Engineer: What surface does this nanobody cover on its target, a bacterial xylose isomerase-like TIM barrel domain-containing protein?

The target is: MIMSQIPVGLQMYTVRDVCEKDFVGALKQVAEIGYQGVELAGTYNLPADELRDILADLNLQCAGSHVGYNDLEQTIGYHLALGCPRFGSSSMSPEGLPKDADSMAAAVAYMNQVGQTCAEQGIQIYFHNHAGEFAQIDGEYILDSLYQQTDPQLVLAQIDVFWVQYAGVDPAAYLRKYPNRSPLVHIKDMTPDRDFTEVGNGVLDWDDIFAATTEVNAGWYIIEQDQCHRPSIESAEISFNFFRSRGMA

The starting binder is: QVQLVESGGGLVQAGGSLRLSCAASGSISPIDEMGWYRQAPGKQREVVATSILNVPPQYADSVKGRFTISRDNDKNTVDLQMNNLKPEDTADYYCRAQIVRRRGGIDSYWGQGTQVTVSS

Analyst: It covers helices and loops bearing aromatic and charged residues. The binder's CDRs meet target Trp163, Tyr166 and Phe196, while its framework lies against the target loop holding Asp193, Arg194 and Asp195. Numbering is sequential along each chain, with no antibody scheme. All structures and outcomes here are computed, not measured.

Engineer: In the first step, is binding worse or better with p.Arg102Gln?

Analyst: Neither; predicted binding is about the same. This CDR3 arginine only grazes target Ser90. Glutamine adds a backbone hydrogen bond there to no evident benefit, so the starting design remains the parent, on which the next step builds.

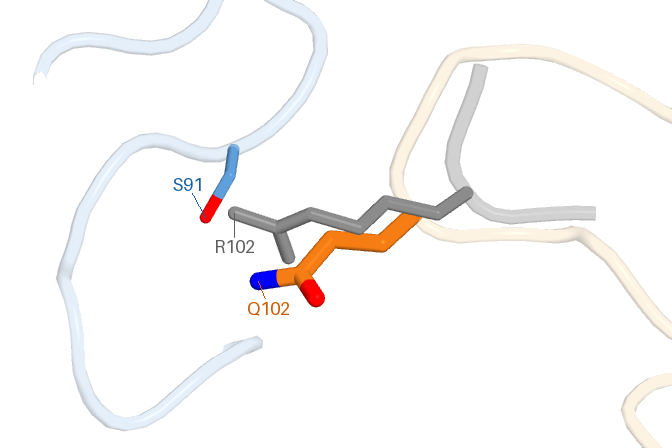
The p.Arg102Gln site near target Ser91, with the old side chain gray, the new one orange and target residues blue. Throughout, dashed lines are the polar contacts of just the one model drawn; the text counts only contacts that most of the models share.

Engineer: Is p.Val100Pro beneficial, detrimental or neutral?

Analyst: Strongly detrimental, in the prediction. The CDR3 valine rests against target His130, whereas the proline variant cannot be placed reliably. Proline may restrict the loop's backbone unfavorably.

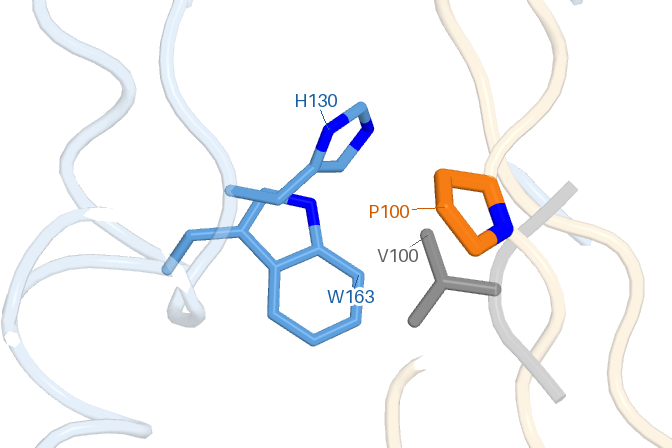
The p.Val100Pro site with target His130 and Trp163.

Engineer: Does the p.Glu33Lys variant bind more tightly than the parent?

Analyst: No, predicted binding is far weaker. The CDR1 glutamate hydrogen-bonds to target Tyr166 and forms a salt bridge with Arg194. The variant's placement is uncertain, but lysine plausibly turns that attraction into repulsion.

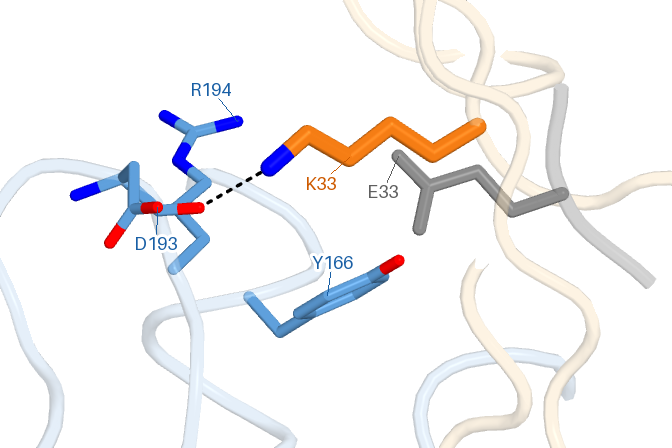
The p.Glu33Lys site with target Tyr166, Asp193 and Arg194.

Engineer: Is it true that p.Ile52Thr leaves binding unaffected?

Analyst: No, modelled binding drops sharply. This CDR2 isoleucine lies against target Tyr166. No dependable complex emerges with threonine, which is probably too small and polar to cover the ring.

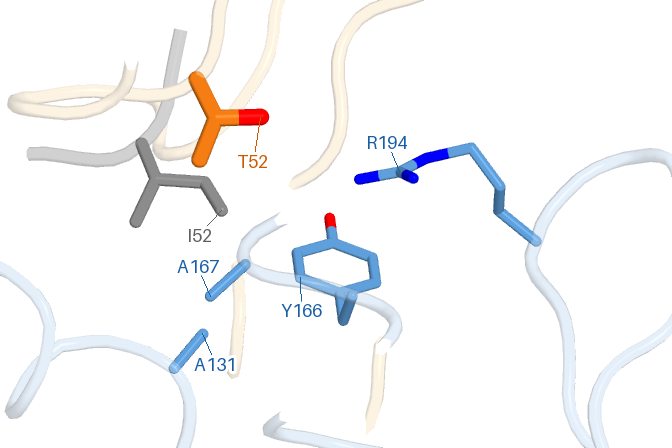
The p.Ile52Thr site with target Ala131, Tyr166, Ala167 and Arg194.

Engineer: Are p.Arg96Asn and p.Gly105Tyr together likely to hurt?

Analyst: Yes, they are predicted to hurt. In CDR3, Arg96 hydrogen-bonds to the backbone of target Asp193 and Arg194 and pairs with Asp195, while Gly105 skims target Tyr13 and Asp226. Lost charge or added bulk could be responsible, but the variant's arrangement is uncertain and neither mutation is isolated.

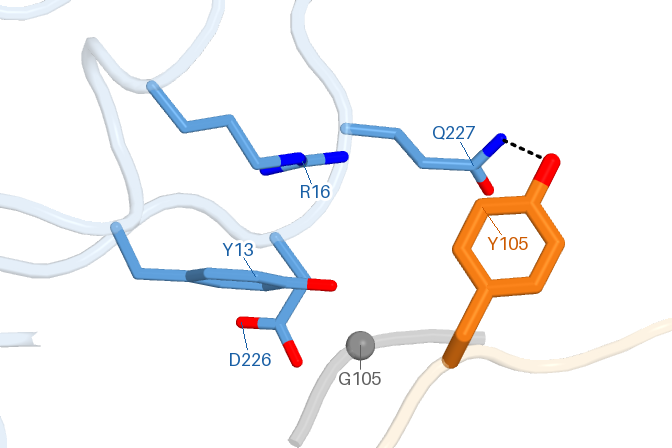
The p.Gly105Tyr site with target Tyr13, Arg16, Asp226 and Gln227.

Engineer: Should I expect p.Gln98Arg to leave binding intact or change it?

Analyst: Expect a large change for the better, making this the new parent. The CDR3 residue still lies against target Tyr166, but trades its hydrogen bond there for one to the Arg194 backbone and a salt bridge with Asp195. These apparently outweigh the nearby like charge of Arg194. Binder Val55 also gains contact with target Phe134.

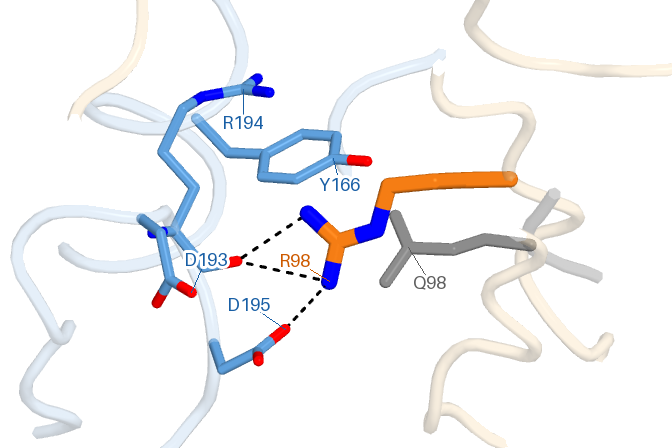
The p.Gln98Arg site with target Tyr166, Arg194 and Asp195.

Engineer: Is binding worse or better with p.Gly105Leu?

Analyst: Neither, as modelled, so glycine stays. Its backbone hydrogen bond to target Asp226 gives way to glancing contacts with Tyr13, Arg16 and Asp226. Binder Val55 and Arg98 also lose packing, so the contacts do not readily explain the tie.

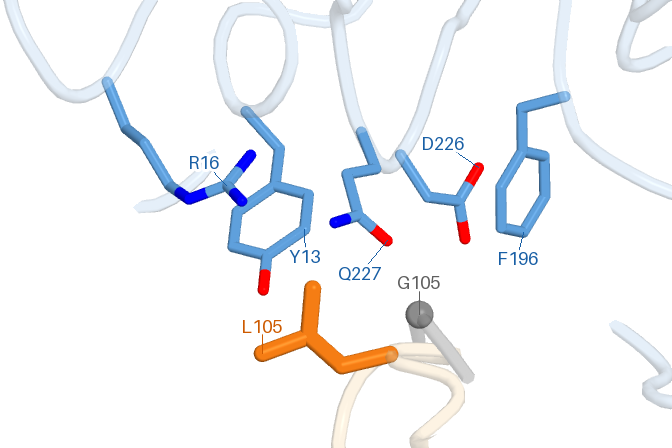
The p.Gly105Leu site with target Tyr13, Arg16 and Asp226.

Engineer: Which label fits p.Val55Leu with p.Val100Ile: beneficial, detrimental or neutral?

Analyst: Beneficial, by prediction, and both carry forward. In CDR2, the longer Leu55 keeps target Phe134 and Ala135 and also reaches Ala167. Binder Ile100 meets target Trp163, as the parent's valine does. Fuller hydrophobic coverage may offset binder Arg96 losing its salt bridge, though neither mutation can take sole credit.

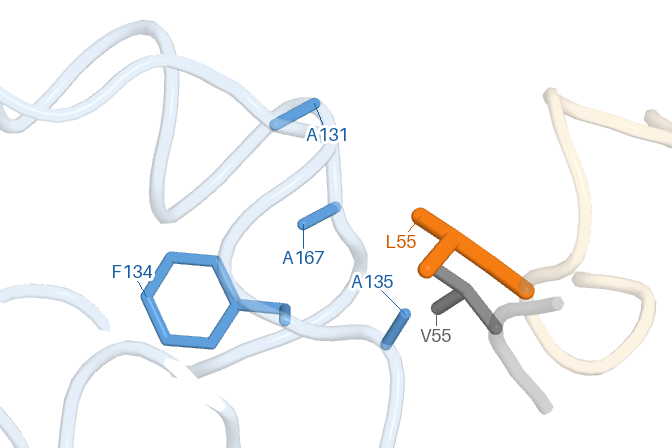
The p.Val55Leu site with target Phe134, Ala135 and Ala167.

Engineer: Does p.Arg103Lys tighten binding over this parent?

Analyst: No, computed binding is essentially unchanged, and arginine stays. Either positive side chain at this CDR3 position merely brushes target Tyr13.

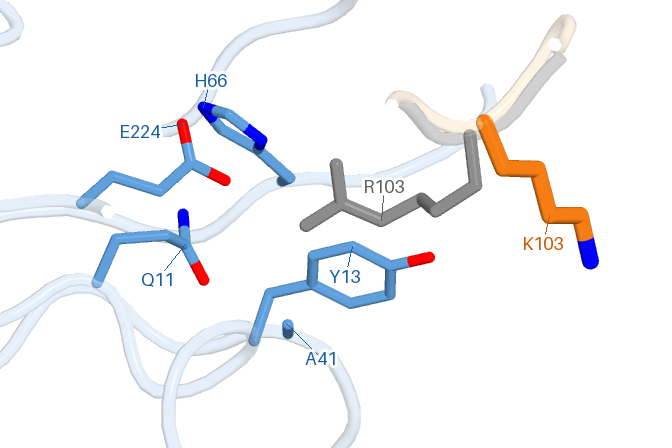
The p.Arg103Lys site with target Gln11, Tyr13 and Glu224.

Engineer: Is it true that p.Leu55Phe plus p.Gly104Tyr makes no difference?

Analyst: No, predicted binding drops, and the pair is discarded. Binder Phe55 touches the same target residues as leucine. Tyr104 in CDR3 settles against target Tyr13, but neighboring binder Gly105 loses its backbone hydrogen bond to target Asp226. Either ring might be awkward to accommodate.

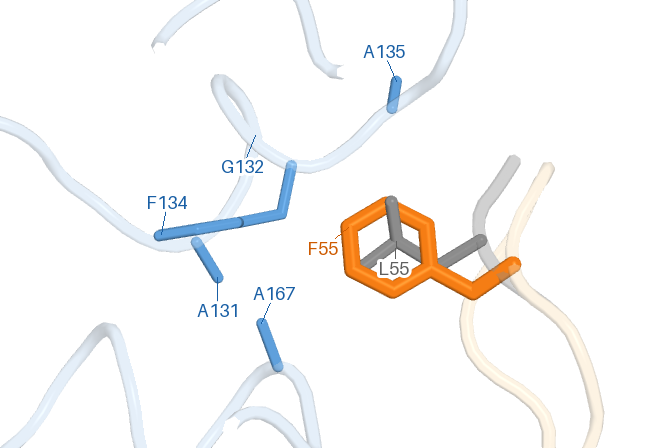
The p.Leu55Phe site with target Phe134, Ala135 and Ala167.

Engineer: Is p.Pro57Leu likely to hurt the interaction?

Analyst: No, it is predicted to help, and it joins the parent. Neither residue at this CDR2 position touches the target consistently, and binder Thr50 and Gln58 each lose a contact, so contacts do not explain the gain. Removing proline may let the loop settle differently.

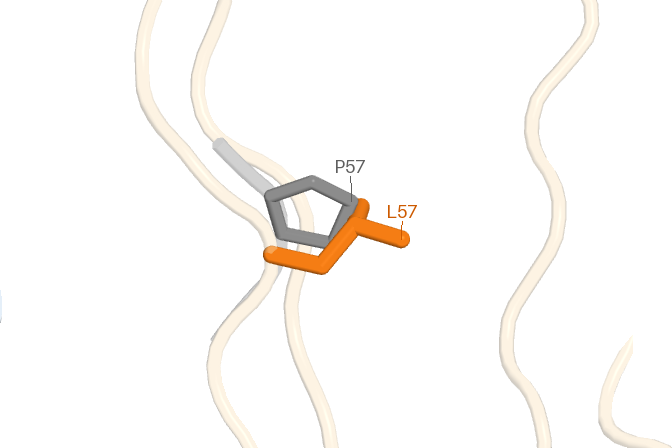
The p.Pro57Leu site, with no target residue close enough to draw.

Engineer: Should p.Leu55Val with p.Arg98Lys leave binding intact or change it?

Analyst: Change it, much for the worse in the prediction. Binder Val55 loses target Ala131 and Ala167. Binder Lys98 gains contacts with target Tyr166 but lacks the Asp195 salt bridge, despite keeping the charge. Shorter reach at either position could matter, and neither mutation is kept.

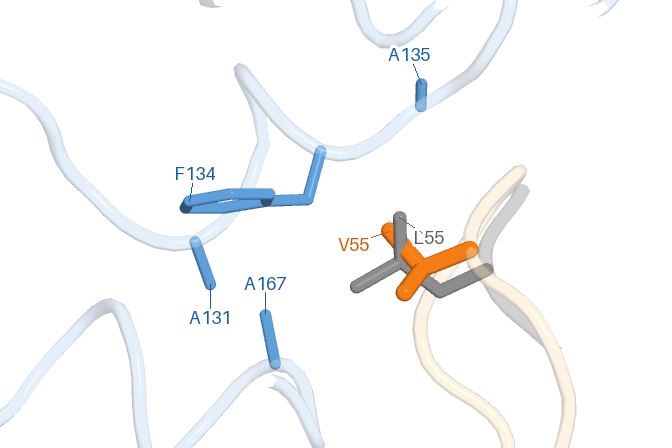
The p.Leu55Val site with target Ala131, Phe134, Ala135 and Ala167.

Engineer: Is binding worse or better with p.Leu55Ile?

Analyst: Neither; the prediction is about level, so leucine stays. Isoleucine misses target Ala135 but keeps Ala131, Phe134 and Ala167, suggesting that this hydrophobic patch accepts either shape.

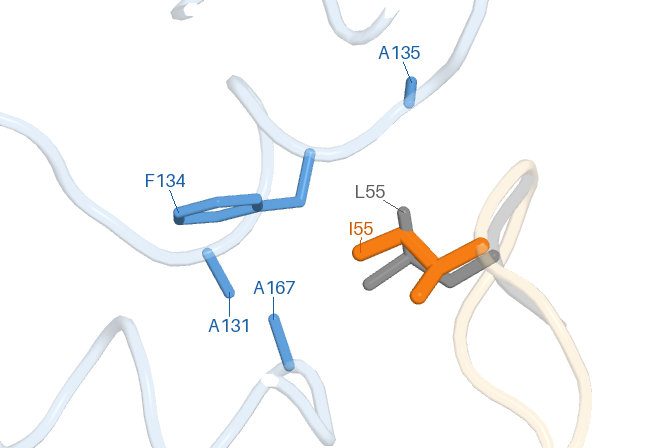
The p.Leu55Ile site with target Ala131, Phe134, Ala135 and Ala167.

Engineer: Would you label p.Glu33Tyr beneficial, detrimental or neutral?

Analyst: Severely detrimental, as computed. Tyrosine loses the hydrogen bond to target Tyr166 and the salt bridge with Arg194, hardly reaching either. Framework Tyr37 also loses hold of that arginine. New contacts elsewhere apparently cannot replace the negative charge, so glutamate stays.

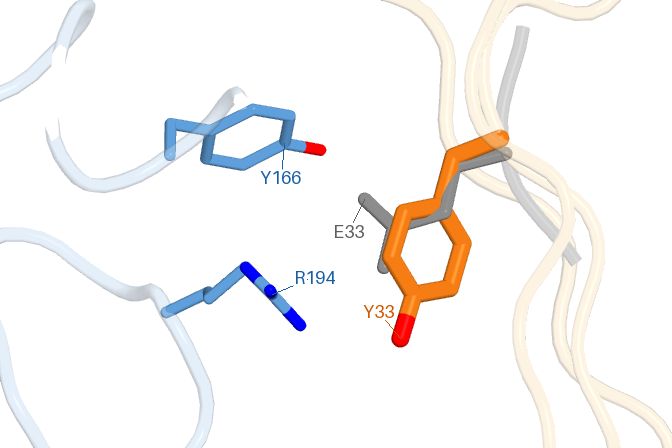
The p.Glu33Tyr site with target Tyr166 and Arg194.

Engineer: Does the variant with p.Leu55Val and p.Leu57Pro bind more tightly than the parent?

Analyst: No, modelled binding is weaker, so both leucines stay. Binder Val55 retains only target Ala135, Pro57 makes no lasting contact, and the framework loses some contacts with the target's charged loop. Reduced hydrophobic coverage is a plausible cause, but this step also undoes the favorable mutation at 57.

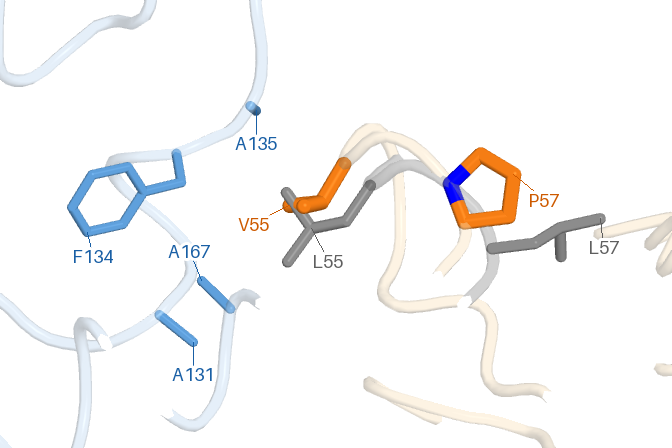
The p.Leu55Val and p.Leu57Pro sites with target Ala131, Phe134, Ala135 and Ala167.

Engineer: Is it true that p.Arg103Leu leaves binding unaffected?

Analyst: Yes, essentially, according to the prediction, and the parent stands. Leucine, like arginine, only skims target Tyr13, so charge here seems dispensable.

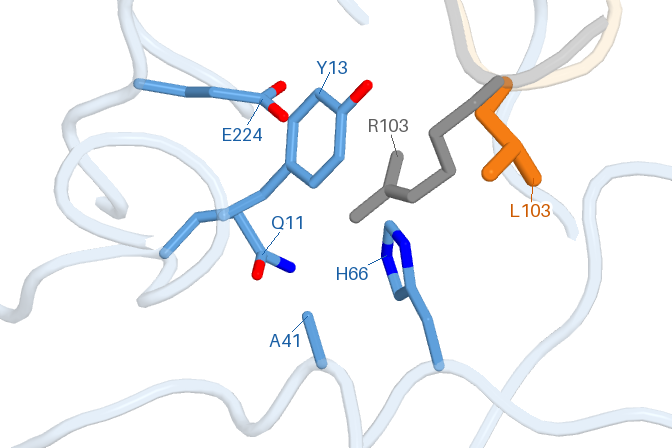
The p.Arg103Leu site with target Gln11, Tyr13 and Glu224.

Engineer: Which design comes out best overall?

Analyst: The one carrying p.Val55Leu, p.Pro57Leu, p.Gln98Arg and p.Val100Ile. It is predicted to bind far better than the start, with a confidently modelled interface.

Its sequence is: QVQLVESGGGLVQAGGSLRLSCAASGSISPIDEMGWYRQAPGKQREVVATSILNLPLQYADSVKGRFTISRDNDKNTVDLQMNNLKPEDTADYYCRARIIRRRGGIDSYWGQGTQVTVSS

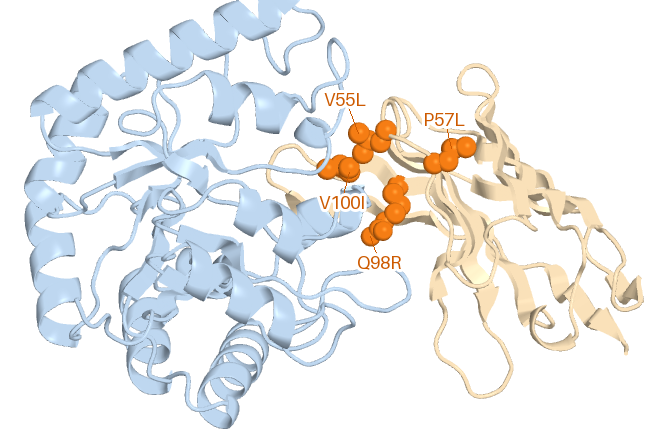
The whole final complex, with the target pale blue, the binder pale orange and side chains that differ from the start as orange spheres.

Engineer: What does this target want from a binder?

Analyst: The predictions favor complementary charges and hydrogen bonds along its charged loop: binder Glu33 against target Arg194, and binder Arg98 against target Asp195. The binder's Tyr37, Arg45 and Arg96 support them.

They also favor aliphatic side chains on its hydrophobic surfaces. Binder Ile52, Ile100 and Ile106 together cover target Trp163, Tyr166 and Phe196. Leucine or isoleucine at binder position 55 suits the patch around target Phe134 and Ala167, and leucine is preferred to proline at 57, probably indirectly.

In the binder, the predictions argue against lysine or tyrosine at 33, threonine at 52 and proline at 100. Shortening 55, 96 or 98, or placing aromatic rings at 55, 104 or 105, looks unfavorable too, though those warnings rest mainly on paired mutations. Positions 102 and 103 tolerate the replacements tried but offer no predicted gain.